# Tuning a minibinder against a DUF4397 protein

The target is a DUF4397 domain-containing protein from Bacteroidota, possibly a single domain of it.

Target sequence: MKFTNISFVLVAVLSISCKKVYEVNPNVEPKPAKLSVFNACTDCGAVSFYLGTKKFLDKDIDFMTELGYQDFPTNKMELSFSTKGSTTAIAKKEITLSEQGNYTAFVAGTKANPSIMVYNDDLSKPSPKFAHIRFANFMVENKGLNLYLQGQNTPLFSQTGFAGVQTFEAITPGSNYTFVVKDASNDSLLFQLEKVSIATGRIYTLVAKGSLKGTGNQKASLALVTNK

Starting binder: GWERRLERLVRRGVRRFLAAGSPQFERKARIMRMYYLSFLVEVDNQIKGMSRREQRRFKRREFRQQYRQMRRMYRLWLRQLRRAQRQ

Folding the sequences together gives this model.
Amino acid sequence: MKFTNISFVLVAVLSISCKKVYEVNPNVEPKPAKLSVFNACTDCGAVSFYLGTKKFLDKDIDFMTELGYQDFPTNKMELSFSTKGSTTAIAKKEITLSEQGNYTAFVAGTKANPSIMVYNDDLSKPSPKFAHIRFANFMVENKGLNLYLQGQNTPLFSQTGFAGVQTFEAITPGSNYTFVVKDASNDSLLFQLEKVSIATGRIYTLVAKGSLKGTGNQKASLALVTNK
Amino acid sequence: GWERRLERLVRRGVRRFLAAGSPQFERKARIMRMYYLSFLVEVDNQIKGMSRREQRRFKRREFRQQYRQMRRMYRLWLRQLRRAQRQ
């Protein structure tokens, strides 16, 4: 048992070292992504959000509401949603989010035909005298939409089809704005959102959701989401 | 099992560090939660294609190892919290 056997034993010892699935180092701070979730599924009711097999939070996400930005893993993962009280996923999506990126996941469609759609959010700070705004179309009907600020002849956003999420644009701050949604094909008025305040330095998403044939809270309408 | 022990450790640590009410310990709570979630995601990725018996053996080993690592980090940061509270 001389030099050769000692070398073999050292190699054998190193060979039996267990590799960790995920190393924890208290001197290294993880650089997560940020993910917000918006429930745009008109008839799903509240949904439960999962990372793989683990429910992400002890909360459910009601229709027309969001889970604001949360720290999220950047390794490859499967997102899934179920209706409240069910363990059966209604939609699943594999994703990989970039470190320090900002994202919104929409639960889209209907209970019969649901999906998860994930978008990058450019949360760059607006110029000092402006806000940022974008338009997202999750109304269940397959129509292109134009979004107007009332009193303007040119749309802020045009030809936005189902699951279309436009890039952010600058908007002048103000109070008492009315946003008007028209059918892009024939310019007919579909619905509007009145008495909207847009604050300097804030970032917003206007979400079209629901159904033109819906009733109550399922009626086609706009929701204003404050991203930042 | 080890899965439940890890979850309880993380819940306790996050709650305690958030209750400290300072930005540095709120950050530690977020870091602790992120290590836990990233680990869960990676376990799910790696068990794909394993038999149920292989999955159980793999999970038991990996959750135990993760628990030990995260308990060490938790104890380190708890000492820091207690020192900060004495000053």

Every structure here is a computed model, and every binding outcome is a prediction drawn from those models rather than a measurement.

## Along the binder's second helix

In the starting design, our first parent, R27 forms a salt bridge with target E29, while E42 rests on target V21 and hydrogen-bonds to target N75. What happens with R27T and E42S together? Predicted affinity falls sharply. S42 keeps the hydrogen bond but leaves V21, and T27 only grazes E29. Shorter side chains probably cost both charge pairing and packing, though the two effects cannot be separated.

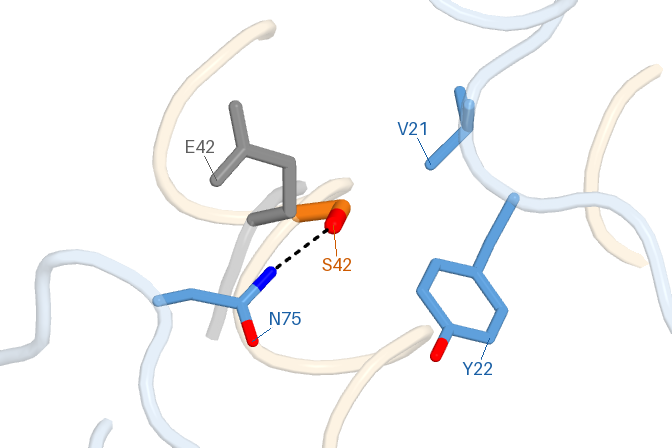
E42S beside target V21, Y22 and N75, with the old side chain in gray, the new one in orange and target residues in blue. The close-ups each come from a single predicted structure, whose polar contacts are dashed; a bond that most other predictions lack is treated as absent in the text.

Binder V41 sits against target L51, N75 and M77. Can V41T put a hydroxyl there? Predicted affinity hardly moves, and the parent stays. Threonine loses L51 but keeps the other two, perhaps because its shape is so close to valine's.

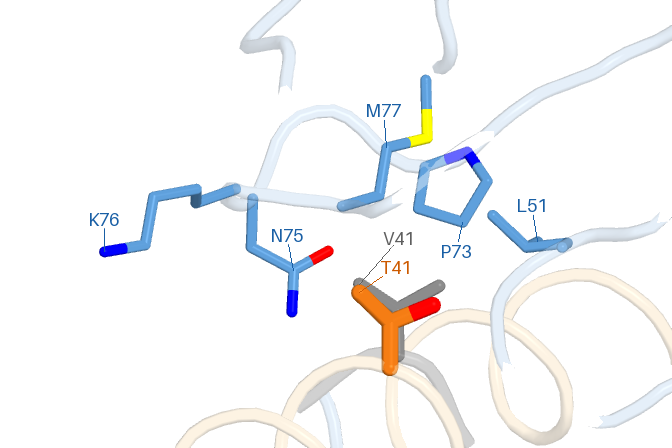
V41T among target L51, P73, N75, K76 and M77.

What about L37V, which shortens a leucine lying on target F56 and P73? By the model, this variant is far less likely to bind. Valine still reaches both, but binder I31, M34 and Y35 lose contacts along target V28 to P30. Leucine's length may help seat the whole helix.

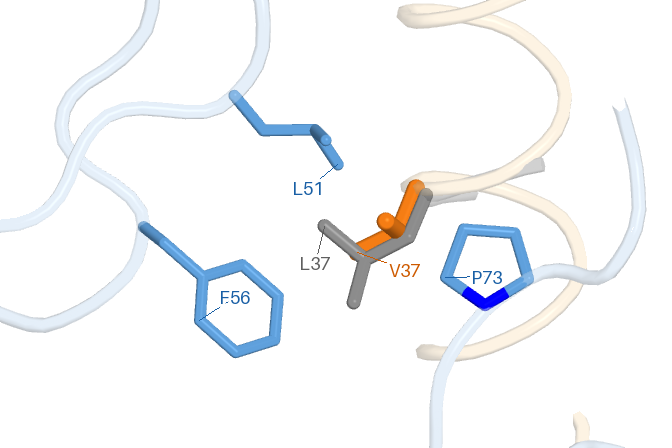
L37V with target L51, F56 and P73.

Binder L40 leans on target K54. Does the ring introduced by L40F matter? The model sees little difference, so leucine remains. F40 meets the same lysine, and gains and losses elsewhere seem to cancel.

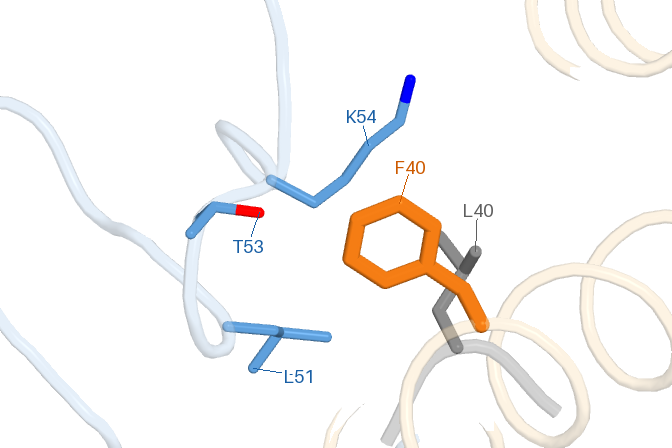
L40F near target L51, T53 and K54.

How does the binder respond to R27F and D44N, replacing the partner of target E29 and an aspartate that skims target G52 and T53? Predicted affinity falls. F27 lies against target D71 instead, and N44 makes no lasting contact. The missing salt bridge is a plausible cause, but it is not tested alone.

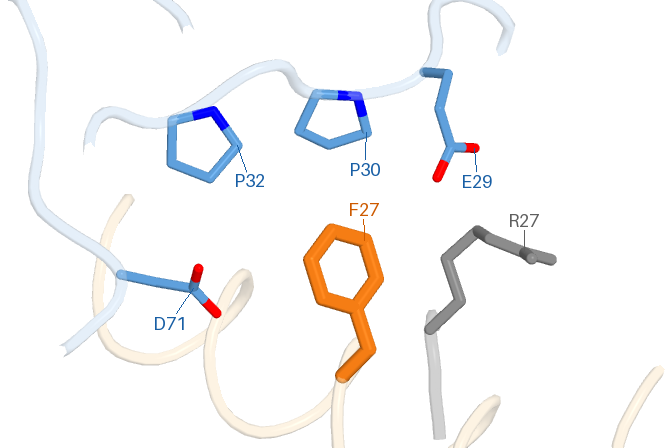
R27F with target E29, P30, P32 and D71.

## Around the target's prolines and aromatic rings

Binder M34 spreads across target P30, P32, D71, F72 and P73. Will M34Q, similar in length but polar, suit this patch? The variant is less likely to bind, by the model. Glutamine keeps P30 and P32 and hydrogen-bonds to the F72 backbone, but packs less widely. These rings appear to prefer a nonpolar neighbor.

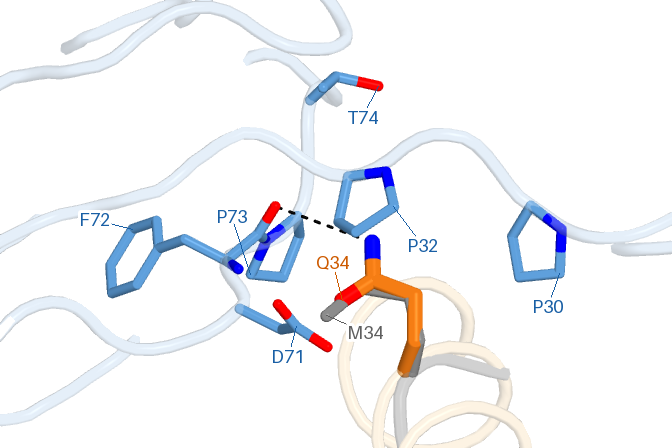
M34Q against target P30, P32, D71, F72, P73 and T74.

Binder R30 only brushes target D71. What does R30Y do? It lowers predicted affinity, even though tyrosine settles against target P32 and D71. The added packing does not explain this, but losing a positive charge near the aspartate might.

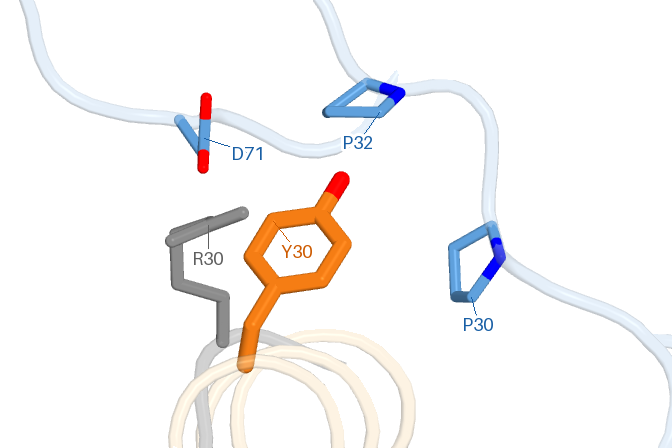
R30Y near target P30, P32 and D71.

Binder R33 lies on target F56 and hydrogen-bonds to its backbone. Binder Y35 covers target Y22, V24 and P30 and bonds to the backbone of N25 and V28. What follows from R33Y with Y35D? Predicted affinity drops. Y33 scarcely reaches F56, and D35 gains a hydrogen bond to Y22 while giving up P30 and both backbone bonds. Either substitution could be responsible.

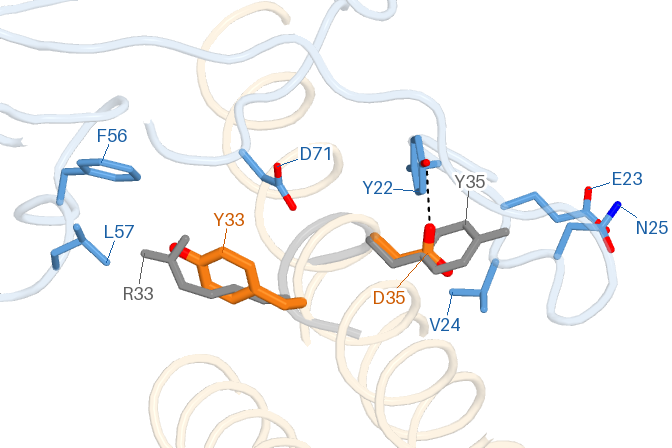
Y35D and R33Y with target Y22, E23, V24, N25, F56, L57 and D71.

On the binder's third helix, M70 makes only glancing contact with target V24. Is M70G tolerated? The model rates binding as less likely. Glycine has no stable contact, and binder Q69 and L76 lose interactions with target V24 and P26. Glycine tends to destabilize helices, which may loosen these neighbors.

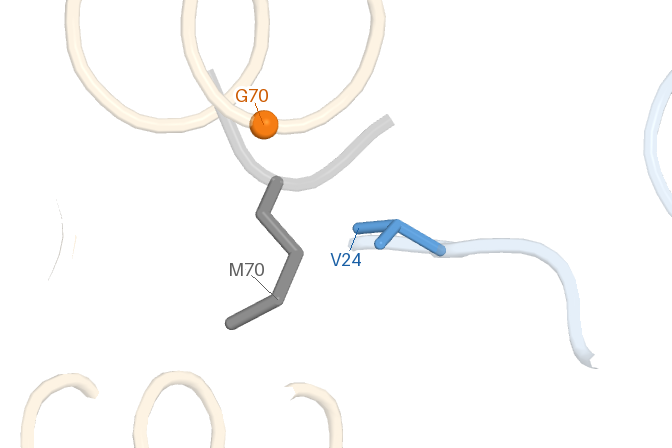
M70G beside target V24.

Binder Q46 is just within reach of target V21. Does Q46V make a difference? Predicted affinity is essentially unchanged, and the parent is kept. Valine makes no consistent contact, so there was probably little to lose.

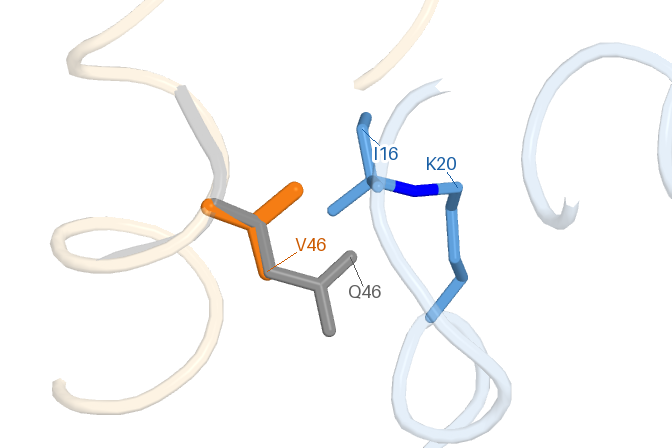
Q46V with target I16 and K20, the old binder overlaid on the new pose.

Can R33Q stand in for the arginine that holds target F56 by packing and a backbone hydrogen bond? Predicted affinity falls. Glutamine barely reaches F56 and, like tyrosine earlier, misses the hydrogen bond. This lone substitution suggests that arginine's long reach and donor groups matter here.

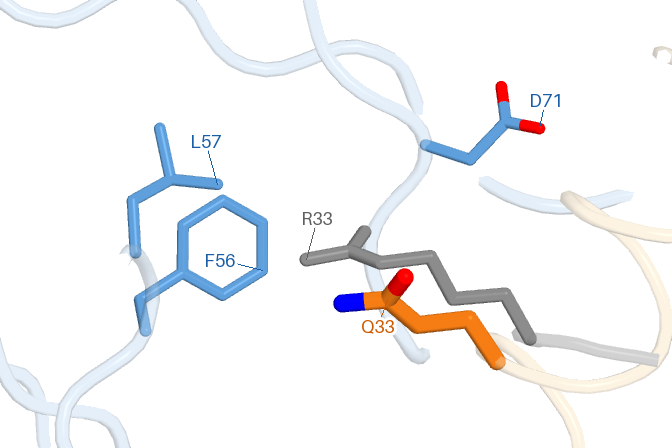
R33Q with target F56, L57 and D71.

Binder Y35 spans target Y22 to P30, while binder Q69 touches target K20 and V24 and bonds to the backbone of Y22 and V24. What if Y35Q and Q69E come together? By the model, binding is about as likely as before, and neither is adopted. Q35 retains Y22, V24 and the bond to N25. E69 trades its backbone bonds for a salt bridge with K20, which may offset the losses.

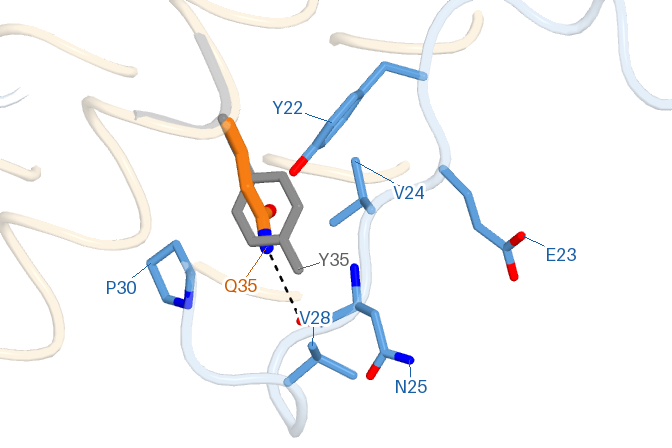
Y35Q with target Y22, E23, V24, N25, V28 and P30.

How does M34V fare in place of the methionine stretched between target P30 and P73? Predicted affinity rises, and this variant becomes the parent. Valine touches only target P30, P32 and D71, so broader contact is not the explanation. Unlike glutamine it stays nonpolar, and it may cost less to hold still than a flexible methionine.

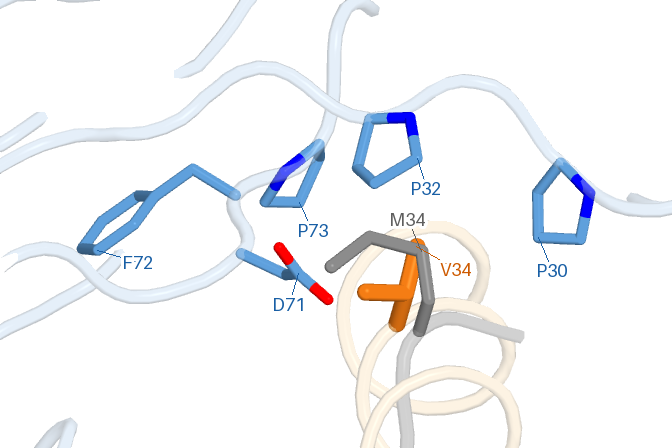
M34V against target P30, P32, D71, F72 and P73.

That valine now sits on target P30, P32 and D71, next to binder Y35 on target Y22, V24 and P30. What do V34L and Y35H bring? The model finds this variant more likely to bind, and both substitutions carry forward. Leucine regains target F72 and P73. Histidine gives up tyrosine's backbone bonds but keeps its packing and hydrogen-bonds to Y22. Both changes look useful, though neither is isolated.

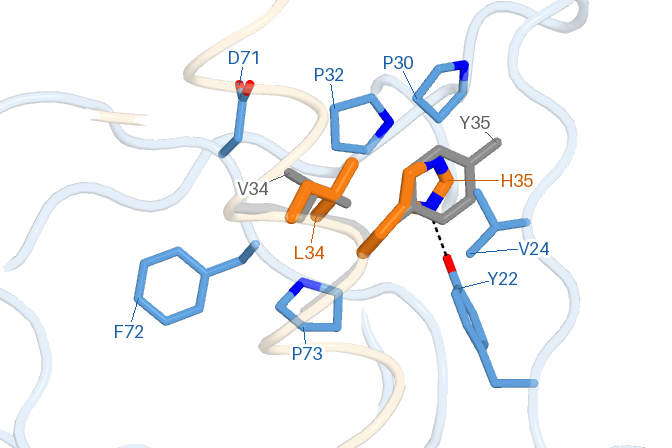
Y35H and V34L with target Y22, V24, P30, P32, D71, F72 and P73.

## The target's Y22 loop and the surface around N75

In this parent, R27 pairs with target E29, F39 rests on target V21 and Y22, and Q69 grips the target loop from K20 to V24. Where do R27M, F39W and Q69N lead? Predicted affinity declines. M27 touches E29 but cannot form a salt bridge, W39 and N69 have no persistent contacts, and binder H35 and S38 lose target Y22. A weakened hold on the loop may be much of the reason.

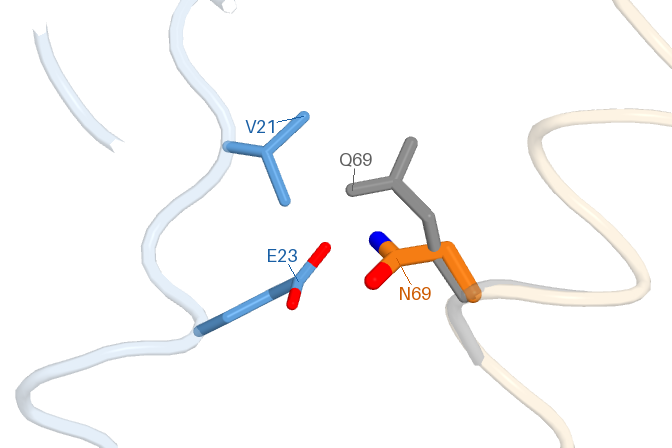
Q69N with target V21 and E23, the old binder overlaid on the new pose.

Binder M32 has no regular target contact, S38 touches target Y22 and P73 and bonds through its backbone to target N75, and M73 covers target V24 and P26. What comes of M32F, S38N and M73L? Predicted affinity rises, making this the new parent. N38 gives up P73 and N75 but hydrogen-bonds to Y22, L73 keeps methionine's partners, and F32 stays off the interface. Binder R11 also gains a salt bridge with target D58. The extra bond to Y22 may help, but the three substitutions share the credit.

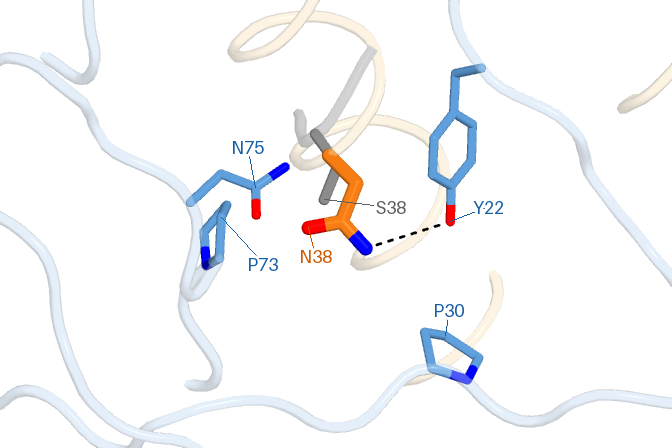
S38N with target Y22, P30, P73 and N75.

Binder H35 bonds to target Y22, V41 nestles among target L51, P73, N75 and M77, and Q66 skims target Y22 and V24. How do H35L, V41Y and Q66F play out? Binding becomes less likely, by the model, and the binder shifts on the target. L35 and F66 pack only against V24, while Y41 reaches target G52 and the E78 backbone. Salt bridges to target K54 and D58 disappear. Tyrosine's bulk or the lost hold on Y22 could explain the result.

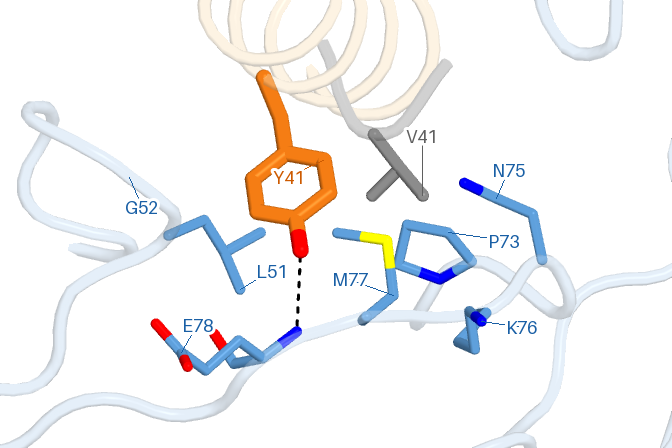
V41Y with target L51, G52, P73, N75, K76, M77 and E78.

Binder Q46 now rests on target V21. Does the negative charge of Q46E matter? Predicted affinity holds steady, and the parent stands. Glutamate packs there much as glutamine does, consistent with a forgiving position at the edge.

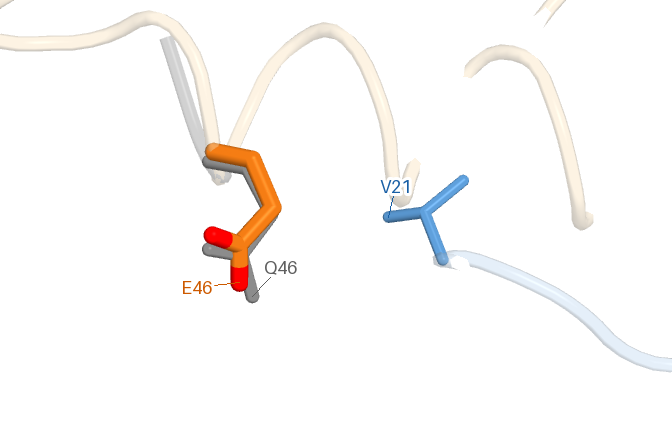
Q46E beside target V21.

## What this target wants

The best design carries M32F, M34L, Y35H, S38N and M73L. Its predicted affinity is far above the starting design's, and the model is confident in its interface.

Final binder: GWERRLERLVRRGVRRFLAAGSPQFERKARIFRLHYLNFLVEVDNQIKGMSRREQRRFKRREFRQQYRQMRRLYRLWLRQLRRAQRQ

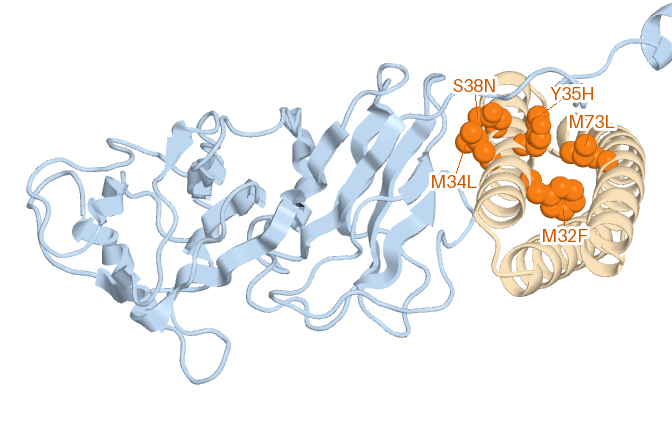
The final complex, with the target in pale blue, the binder in pale orange and side chains that differ from the start as orange spheres.

The predictions favor a nonpolar core on the binder's second helix: leucine or valine at 34 against the target's prolines, leucine at 37 against target F56 and P73, and a compact residue at 41 near target M77. Around target Y22, they favor binder H35 and N38 as hydrogen-bond partners with F39 alongside, though these were only changed in combination with other positions. Binder Q69 and L73 hold the same loop from the third helix.

At the rim, the predictions favor keeping binder R33 for the target's F56 backbone, R30 near target D71 and, less certainly, R27 for target E29. Binder positions 40 and 46 tolerate the substitutions tried. The models argue against shortening L37, putting glutamine at 34 or placing glycine at 70, and they show that a larger side chain making new contacts can still lower predicted affinity.